Researcher: The binder covers a mostly helical face of RecX, a regulatory protein from Actinomycetota, where arginines and lysines lie among aromatic side chains.

The target sequence is MGEEMISGEIKKAVNSALNYLGYRSRSINETKNYLKKKGYDEKIIKEAICYLEDKEYLDDLCFTKMWIRIRKENHLLGKCRIKSELLLKGINVGLIDEELDVLYSQEEENEKALEAARKQLKKYGEIEDEKKLQRLYRFLVNKGFRSEISRKTCKIFFDF

The starting design, a minibinder of 63 residues, is MSEDDIEYLEETVEESFEQLILVRKDFGVDLENPDMIEDLVESFLESLVFDLVSAIEFIEENQ

Computed backbone of the complex, before any changes:
């Protein structure tokens, strides 16, 4: 059983990352960037990440599942936006597509778009229905719902 | 409130700002359209408030 000795700097980097992970699950890329911000050398970061992966403190699959669930439930985001967010977090596109297909069905995405629309419509006050329709459609697209879902959702509240 | 807690709150604000930039760049916001700007700003502030309240609650539960 040959375990590599951890240098004092690697141990410091690992402990710093463990504290960072205590607030929420993180992607590998997020954790690399955090350690860079803390001033660790690239070789030290690489060794710390390797250790954290080996010990299963970092797991991009688990992070991706958590991110999809939180973003759809707490912010009512569509798949397009969640995918863009995960790409920014450094998650592999194949993993993103696979987990979105599993965790975010089209039926559920339709339900989230409807929920988001109902909440947004309450904010529009007394403006013309045509203007409400335009604003609602753009809001849904900005939340990451593809145009077909956004248009379908708008048709529930407006005749056109 | 610890230094790490403050850093977490700062991260929360930074992530909200990154979301604003993502929406502006990737989802068709026209900065010369006042209605689109108003919708963008309202969405940003709502998400920021939600995320900050959640972060503060986490910190208070772990004191």
């Amino acid at each position: 059983m040959g375990e590599e000795m951890i240098s004092g700097e690697i141990k410091k980097a690992v402990n710093s990352a463990l504290n960072y992970l205590g607030y929420r699950s993180r992607s590998i890329n997020e954790t690399k960037n955090y350690l860079k911000k803390k001033g660790y050398d690239e070789k030290i970061i690489k060794e710390a990440i390797c250790y954290l992966e080996d010990k299963e403190y970092l797991d991009d699959l688990c992070f991706t599942k958590m991110w999809i669930r939180i973003r759809k439930e707490n912010h009512l985001l569509g798949k397009c936006r969640i995918k863009s967010e995960l790409l920014l977090k450094g998650i592999n596109v194949g993993l993103i597509d696979e987990e979105l297909d599993v965790l975010y069905s089209q039926e559920e995405e339709n339900e989230k778009a409807l929920e988001a629309a109902r909440k947004q419509l309450k904010k529009y006050g007394e403006i013309e229905d045509e203007k409400k329709l335009q604003r609602l459609y753009r809001f849904l697209v900005n939340k990451g719902f593809r145009s077909e879902i956004s248009r379908k959702t708008c048709k529930i509240f407006f005749d056109f | 409130m610890s230094e790490d807690d403050i850093e977490y709150l700062e991260e929360t604000v930074e992530e909200s700002f990154e979301q604003l930039i993502l929406v502006r760049k990737d989802f068709g916001v026209d900065l010369e359209n006042p209605d689109m700007i108003e919708d963008l700003v309202e969405s940003f502030l709502e998400s920021l408030v939600f995320d900050l309240v959640s972060a503060i609650e986490f910190i208070e539960e772990n004191q």

How do they fit together?

Modeller: The binder lays two helices and their connecting loop across that face, pairing acidic side chains with the target's positive charges and resting hydrophobic ones nearby. All structures and binding effects here come from computation, not from experiment.

Researcher: What does the replacement F58W do, near the end of the binder's second helix?

Modeller: It is predicted to weaken binding greatly. F58 lies against the target's Y23, but with tryptophan there is no reliable placement of the binder. The larger double ring may not fit.

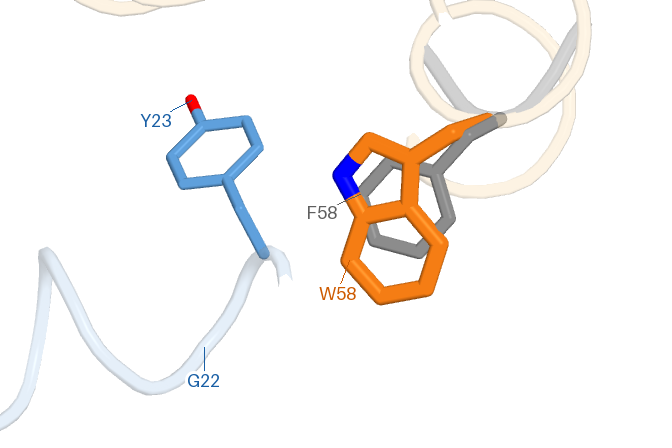
F58W laid onto the earlier pose beside the target's G22 and Y23, with the old side chain gray, the new one orange and target residues blue. Each close-up shows one of several predicted models, with close polar atoms joined by dashes; the discussion ignores those that don't recur across predictions.

Researcher: And D51Q, on the same helix?

Modeller: This candidate is predicted to weaken binding. D51 hydrogen-bonds to the target's H75, whereas glutamine rests against the target's R81 and the binder sits differently. The short, charged side chain may help fix the original position.

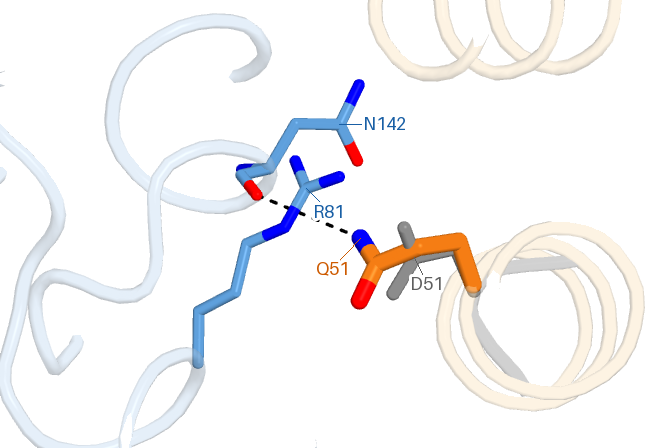
D51Q near the target's R81 and N142, with the old binder laid onto the new pose.

Researcher: What about S43T, midway along that helix?

Modeller: A large weakening of binding is predicted. Serine only grazes the target's F139, yet threonine leaves the complex without a dependable pose. So light a contact does not explain the loss, though the added methyl group may be awkward here.

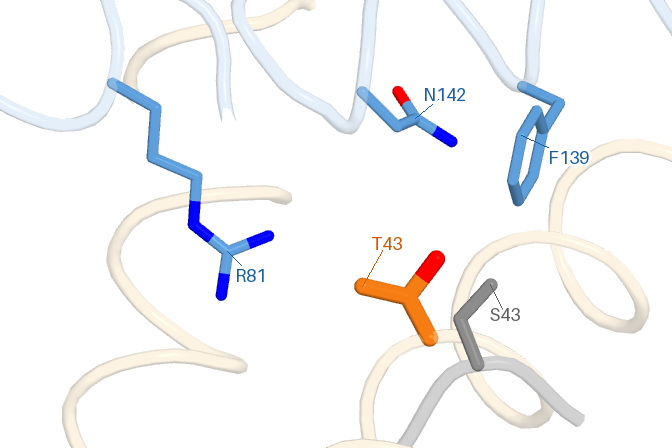
S43T with the target's R81, F139 and N142.

Researcher: How does L22I fare, in the first helix?

Modeller: Predicted binding is essentially unchanged. Isoleucine covers the target's S84, E85 and L88 just as leucine does, so either hydrophobic shape seems acceptable. The binder's E18 gains contact with L88, while its Q19 loses a hydrogen bond to the target's R81. Leucine stays.

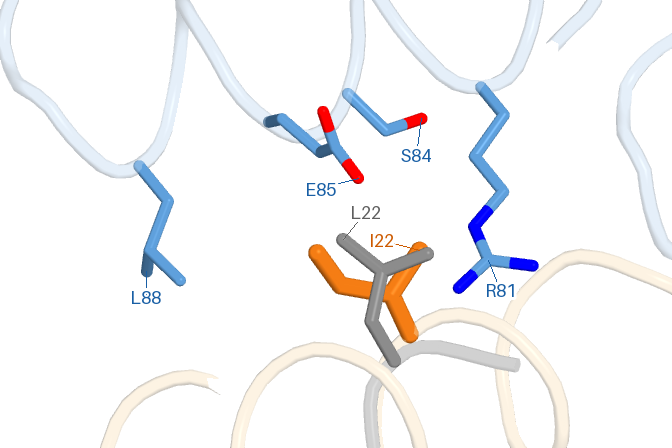
L22I with the target's R81, S84, E85 and L88.

Researcher: What happens with F58H?

Modeller: Histidine is predicted to strengthen binding, and this becomes the best design so far. It lies against the target's Y23 as phenylalanine does. Elsewhere, the binder's D39 now touches and hydrogen-bonds to the target's Y124, while its Q19 loses hydrogen bonds to R81 and E85, and its F50 leaves H75. Taken with tryptophan, this suggests a preference for a compact, perhaps polar ring.

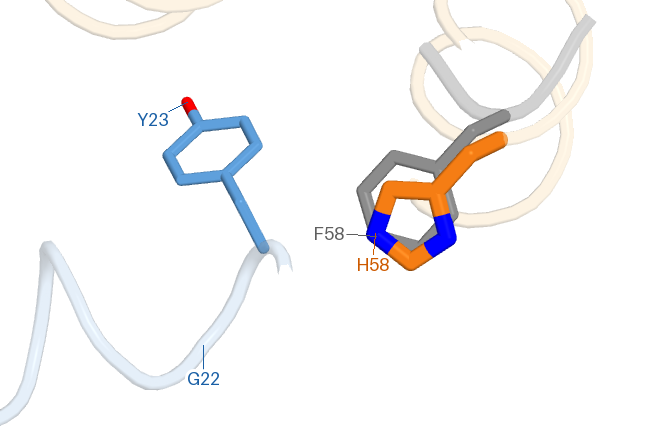
F58H with the target's G22 and Y23.

Researcher: With H58 in place, what does S43T do?

Modeller: It is again predicted to weaken binding sharply. Serine brushes the target's F139 and K143, and threonine brushes R81, F139 and N142. Contacts shift well beyond the site: the binder's E11, for example, gains a hydrogen bond to the target's Y20 but loses its salt bridge to R24. A branched side chain may disturb how the helix sits.

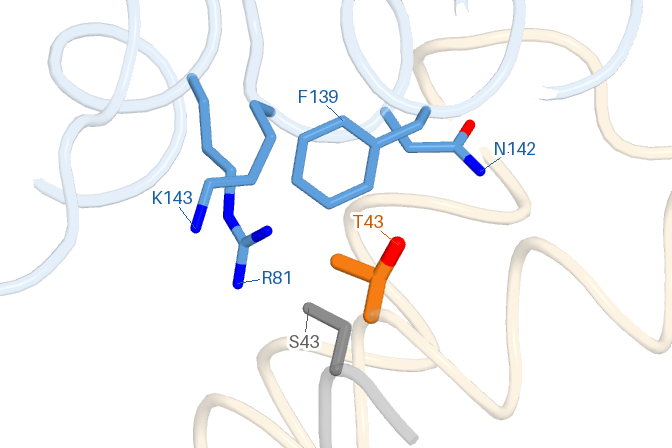
S43T with the target's R81, F139, N142 and K143.

Researcher: And E46W, about a turn further along?

Modeller: The prediction is for much weaker binding. Glutamate forms a salt bridge with the target's K123, and the tryptophan candidate has no trustworthy pose. Lost charge, added bulk or both could be responsible.

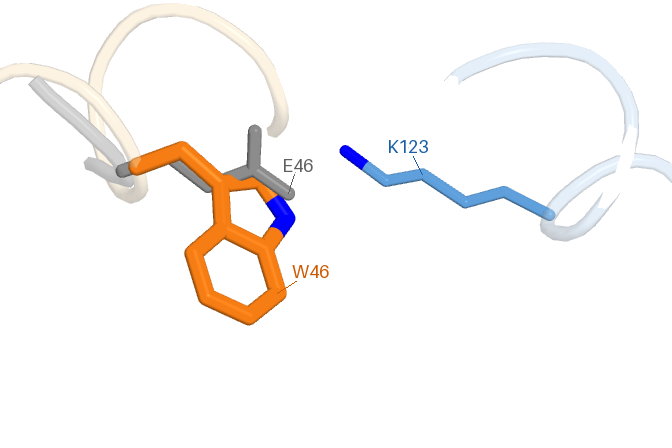
E46W laid onto the earlier pose beside the target's K123.

Researcher: What comes of V23Q, in the first helix?

Modeller: That replacement is predicted to weaken binding severely. Valine nestles against the target's R81 and N142, while with glutamine the binder's position becomes uncertain. Although those neighbours are polar, the spot appears to suit a small nonpolar group.

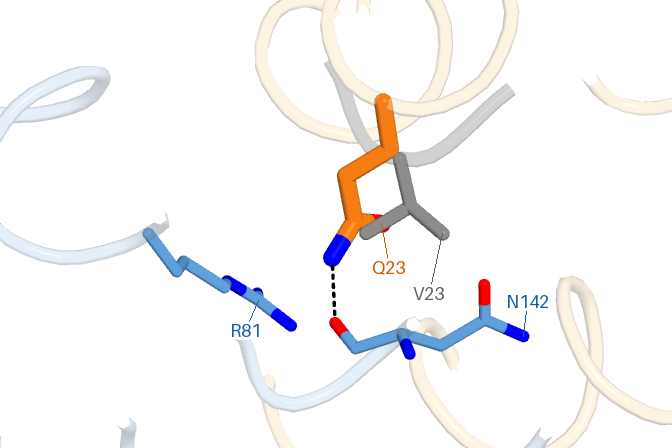
V23Q with the target's R81 and N142.

Researcher: How about M36D, near the start of the second helix?

Modeller: It is predicted to strengthen binding greatly, and it joins H58 in the best design so far. Methionine simply leans on the target's R138. Aspartate keeps that contact and adds a salt bridge, a likely source of the gain. The binder's D39 also settles against the target's R135, and its E11 hydrogen-bonds to Y20.

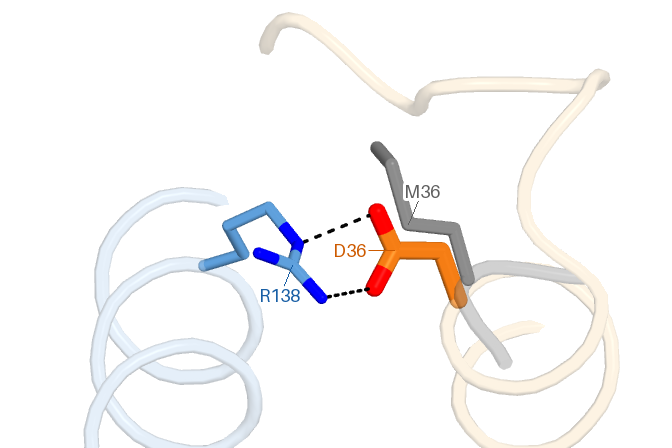
M36D with the target's R138.

Researcher: What does L22Q/F27E/D35W/E42M do, spanning both helices and the loop?

Modeller: Together they are predicted to weaken binding substantially. Q22 touches the target's L88 in place of S84 and E85. In the loop, F27 spreads over the target's C80, R81, S84 and G144, but glutamate reaches only N142. W35 lies against the target's K131 and R135 without aspartate's salt bridge, and M42 loses steady contact with K123. Making the hydrophobic positions 22 and 27 polar is a plausible cause, but no replacement is isolated.

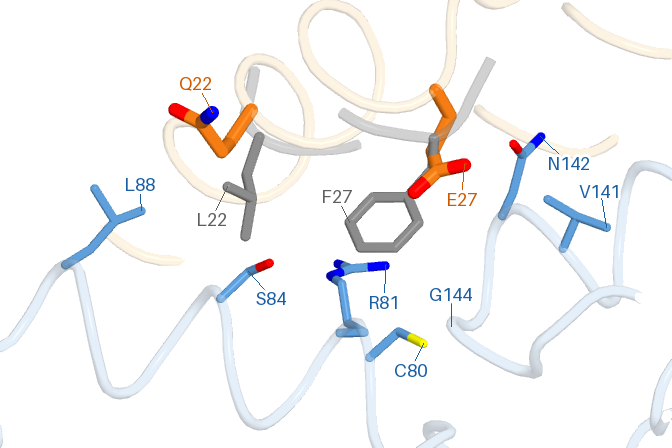
F27E and L22Q with the target's C80, R81, S84, L88, V141, N142 and G144.

Researcher: And Y8W/E15D/D36Q/S43T, across both helices?

Modeller: Binding is predicted to weaken greatly, with no credible pose. Beforehand, Y8 rests on the target's Y23, E15 pairs with R24 and K89, D36 pairs with R138, and S43 skims F139 and K143. Threonine at 43 is damaging alone and Q36 removes a charge, but the blame cannot be divided.

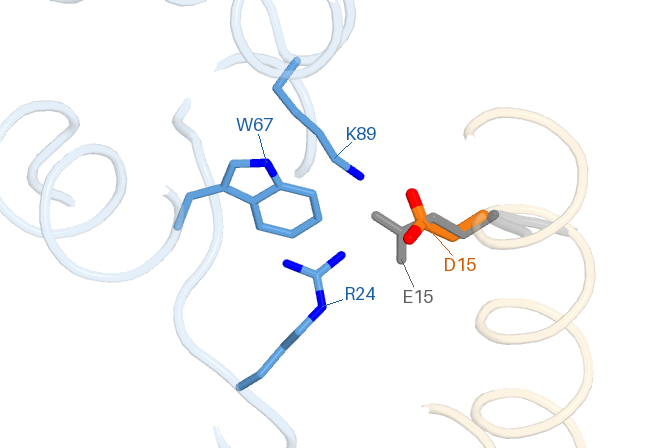
E15D laid onto the earlier pose with the target's R24, W67 and K89.

Researcher: What about E15D alone, in the first helix?

Modeller: No appreciable change in binding is predicted. Aspartate keeps the salt bridges to the target's R24 and K89, and remains near the like-charged E30. The binder's Y8 gains contact with R24, while its E11 loses that partner and its V23 leaves N142. Either acid seems to serve, and glutamate stays.

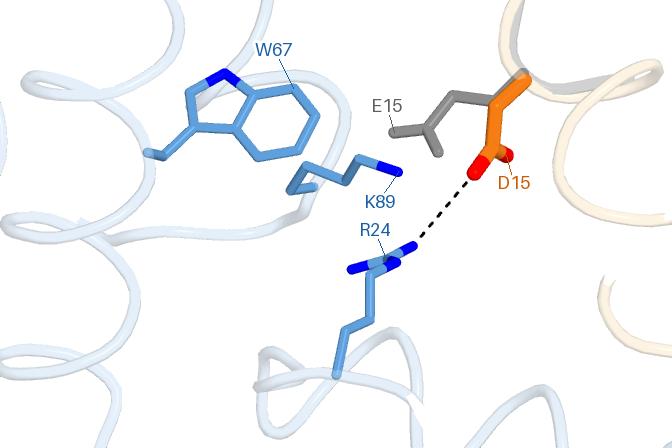
E15D with the target's R24, W67 and K89.

Researcher: How does D4Y do, at the start of that helix?

Modeller: Predicted binding stays level. Like aspartate, tyrosine hydrogen-bonds to the target's N19 and touches Y23, and it also lies against N19. The binder's E7 gains a hydrogen bond to the target's Y34, but its H58 loses one to the backbone of G22. These changes may offset each other, and D4 is kept.

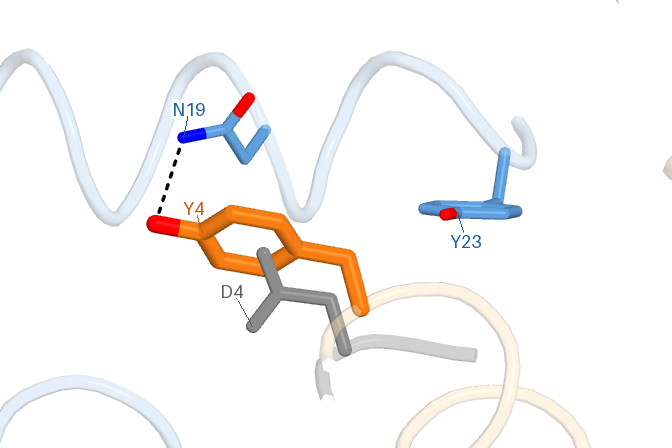
D4Y with the target's N19 and Y23.

Researcher: What happens with D35F/D36E/S47D/F50Y, all in the second helix?

Modeller: The combination is predicted to strengthen binding and is carried forward as the best design so far. F35 gives up a salt bridge to the target's R135 but lies against both that arginine and I127, whose hydrocarbon surfaces suit a ring. The longer E36 keeps the pairing with R138 and adds a hydrogen bond to N142. D47 touches the target's H75, where serine makes a hydrogen bond, and Y50 extends phenylalanine's contact with N74 to H75.

The backbone of the binder's F27 and G28 also hydrogen-bonds to R138, while its E11 loses the bond to Y20. The credit belongs to the group as a whole.

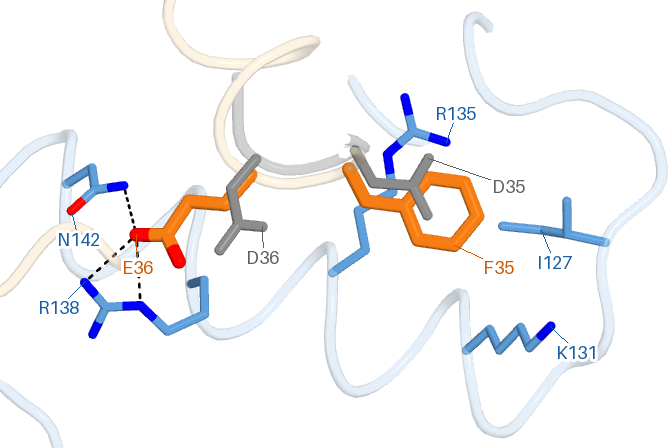
D35F and D36E with the target's I127, K131, R135, R138 and N142.

Researcher: And S2A/D4T/E15D/E36D, reaching from the binder's N-terminus to its second helix?

Modeller: This set is predicted to weaken binding. A2 loses serine's faint contact with the target's Y23, although T4 hydrogen-bonds to both N19 and Y23. D15 retains the target's R24 but loses K89. D36 still pairs with R138 but misses N142, and the binder's F27 loses its backbone bond to R138. Shorter reach at 36 may matter, though it is not tested alone.

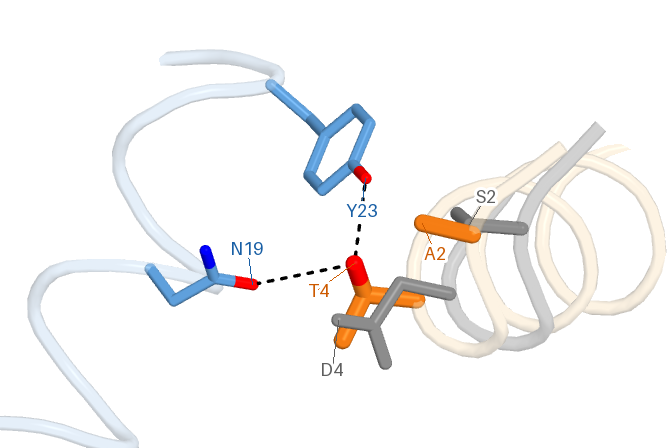
D4T and S2A with the target's N19 and Y23.

Researcher: What does E7D do, early in the first helix?

Modeller: It makes little difference to predicted binding. Glutamate forms a salt bridge with the target's K38, while the shorter aspartate has no lasting contact. That pairing apparently contributes little. E7 remains.

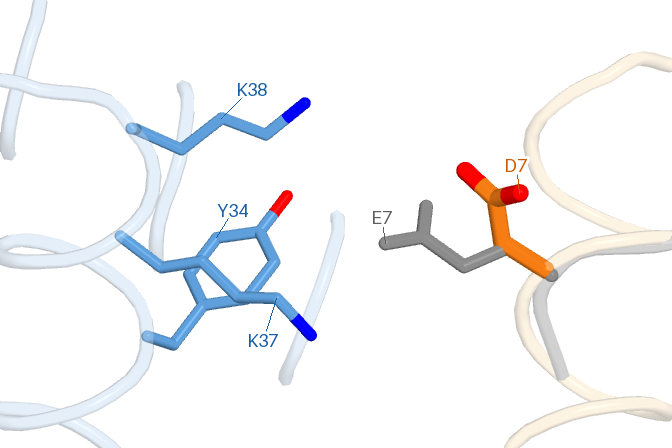
E7D with the target's Y34, K37 and K38.

Researcher: How does E15D fare on the current design?

Modeller: Binding is predicted to stay about the same, so E15 is retained. Aspartate holds the target's R24 but no longer pairs with K89 or sits near E30, and the binder's E11 regains its bond to Y20. Lost attraction may be balanced by lost repulsion. This also suggests that E15D does not by itself explain the weakening predicted for S2A/D4T/E15D/E36D.

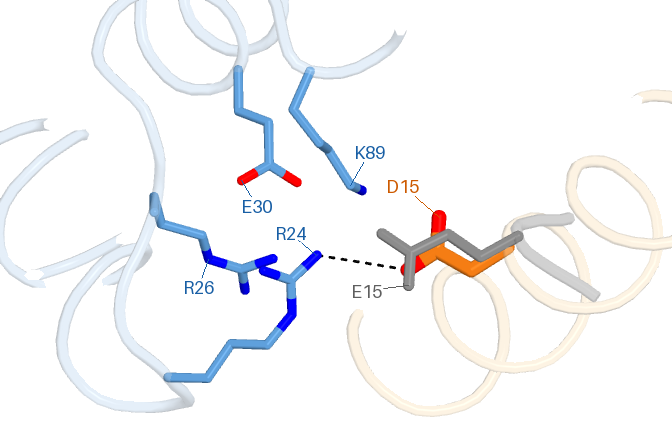
E15D with the target's R24, R26, E30 and K89.

Researcher: And E42Y, in the second helix?

Modeller: It leaves predicted binding much as it is. Glutamate hardly reaches the target's Q120 and K123, whereas tyrosine lies against K123, and the binder's E11 again bonds to Y20. The added contact brings no clear benefit, so E42 stays.

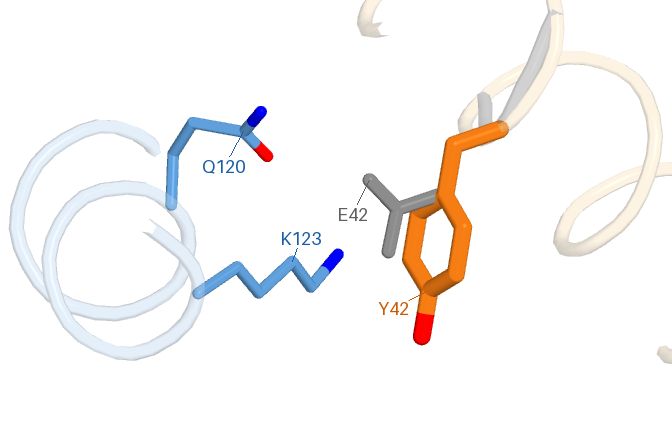
E42Y with the target's Q120 and K123.

Researcher: Which design comes out best overall?

Modeller: The one carrying D35F/M36E/S47D/F50Y/F58H relative to the start. It is predicted to bind far more strongly than the starting design, and its modelled interface is confident.

Its sequence is MSEDDIEYLEETVEESFEQLILVRKDFGVDLENPFEIEDLVESFLEDLVYDLVSAIEHIEENQ

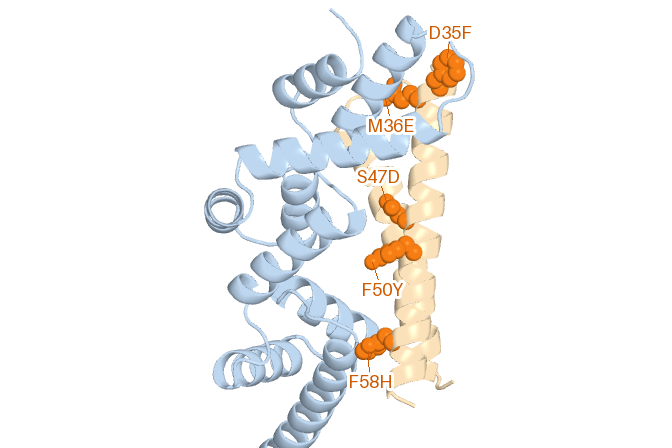
The final complex, with the target pale blue, the binder pale orange and the side chains that differ from the start as orange spheres.

Researcher: So what does this target want from a binder?

Modeller: The predictions favor acids placed against particular polar and charged partners. The clearest case is binder position 36, facing the target's R138: aspartate helps alone, and glutamate belongs to the best combination. They also favor keeping E46 opposite the target's K123 and D51 beside H75. The binder's E11 and E15 pair with the target's R24, and its E38 and D39 with R135, though of these only position 15 is varied, and it accepts either acid.

Among the other contacts, they favor leucine or isoleucine at binder position 22, valine at 23 and histidine at 58 against the target's Y23. Support for F27, F35, D47 and Y50 comes only from grouped replacements. Positions 4, 7 and 42 tolerate the single changes tried, without gain.

The replacements to avoid, by these predictions, are tryptophan at 46 or 58, glutamine at 23 or 51, and threonine at 43, where a serine that scarcely touches the target is still worth keeping.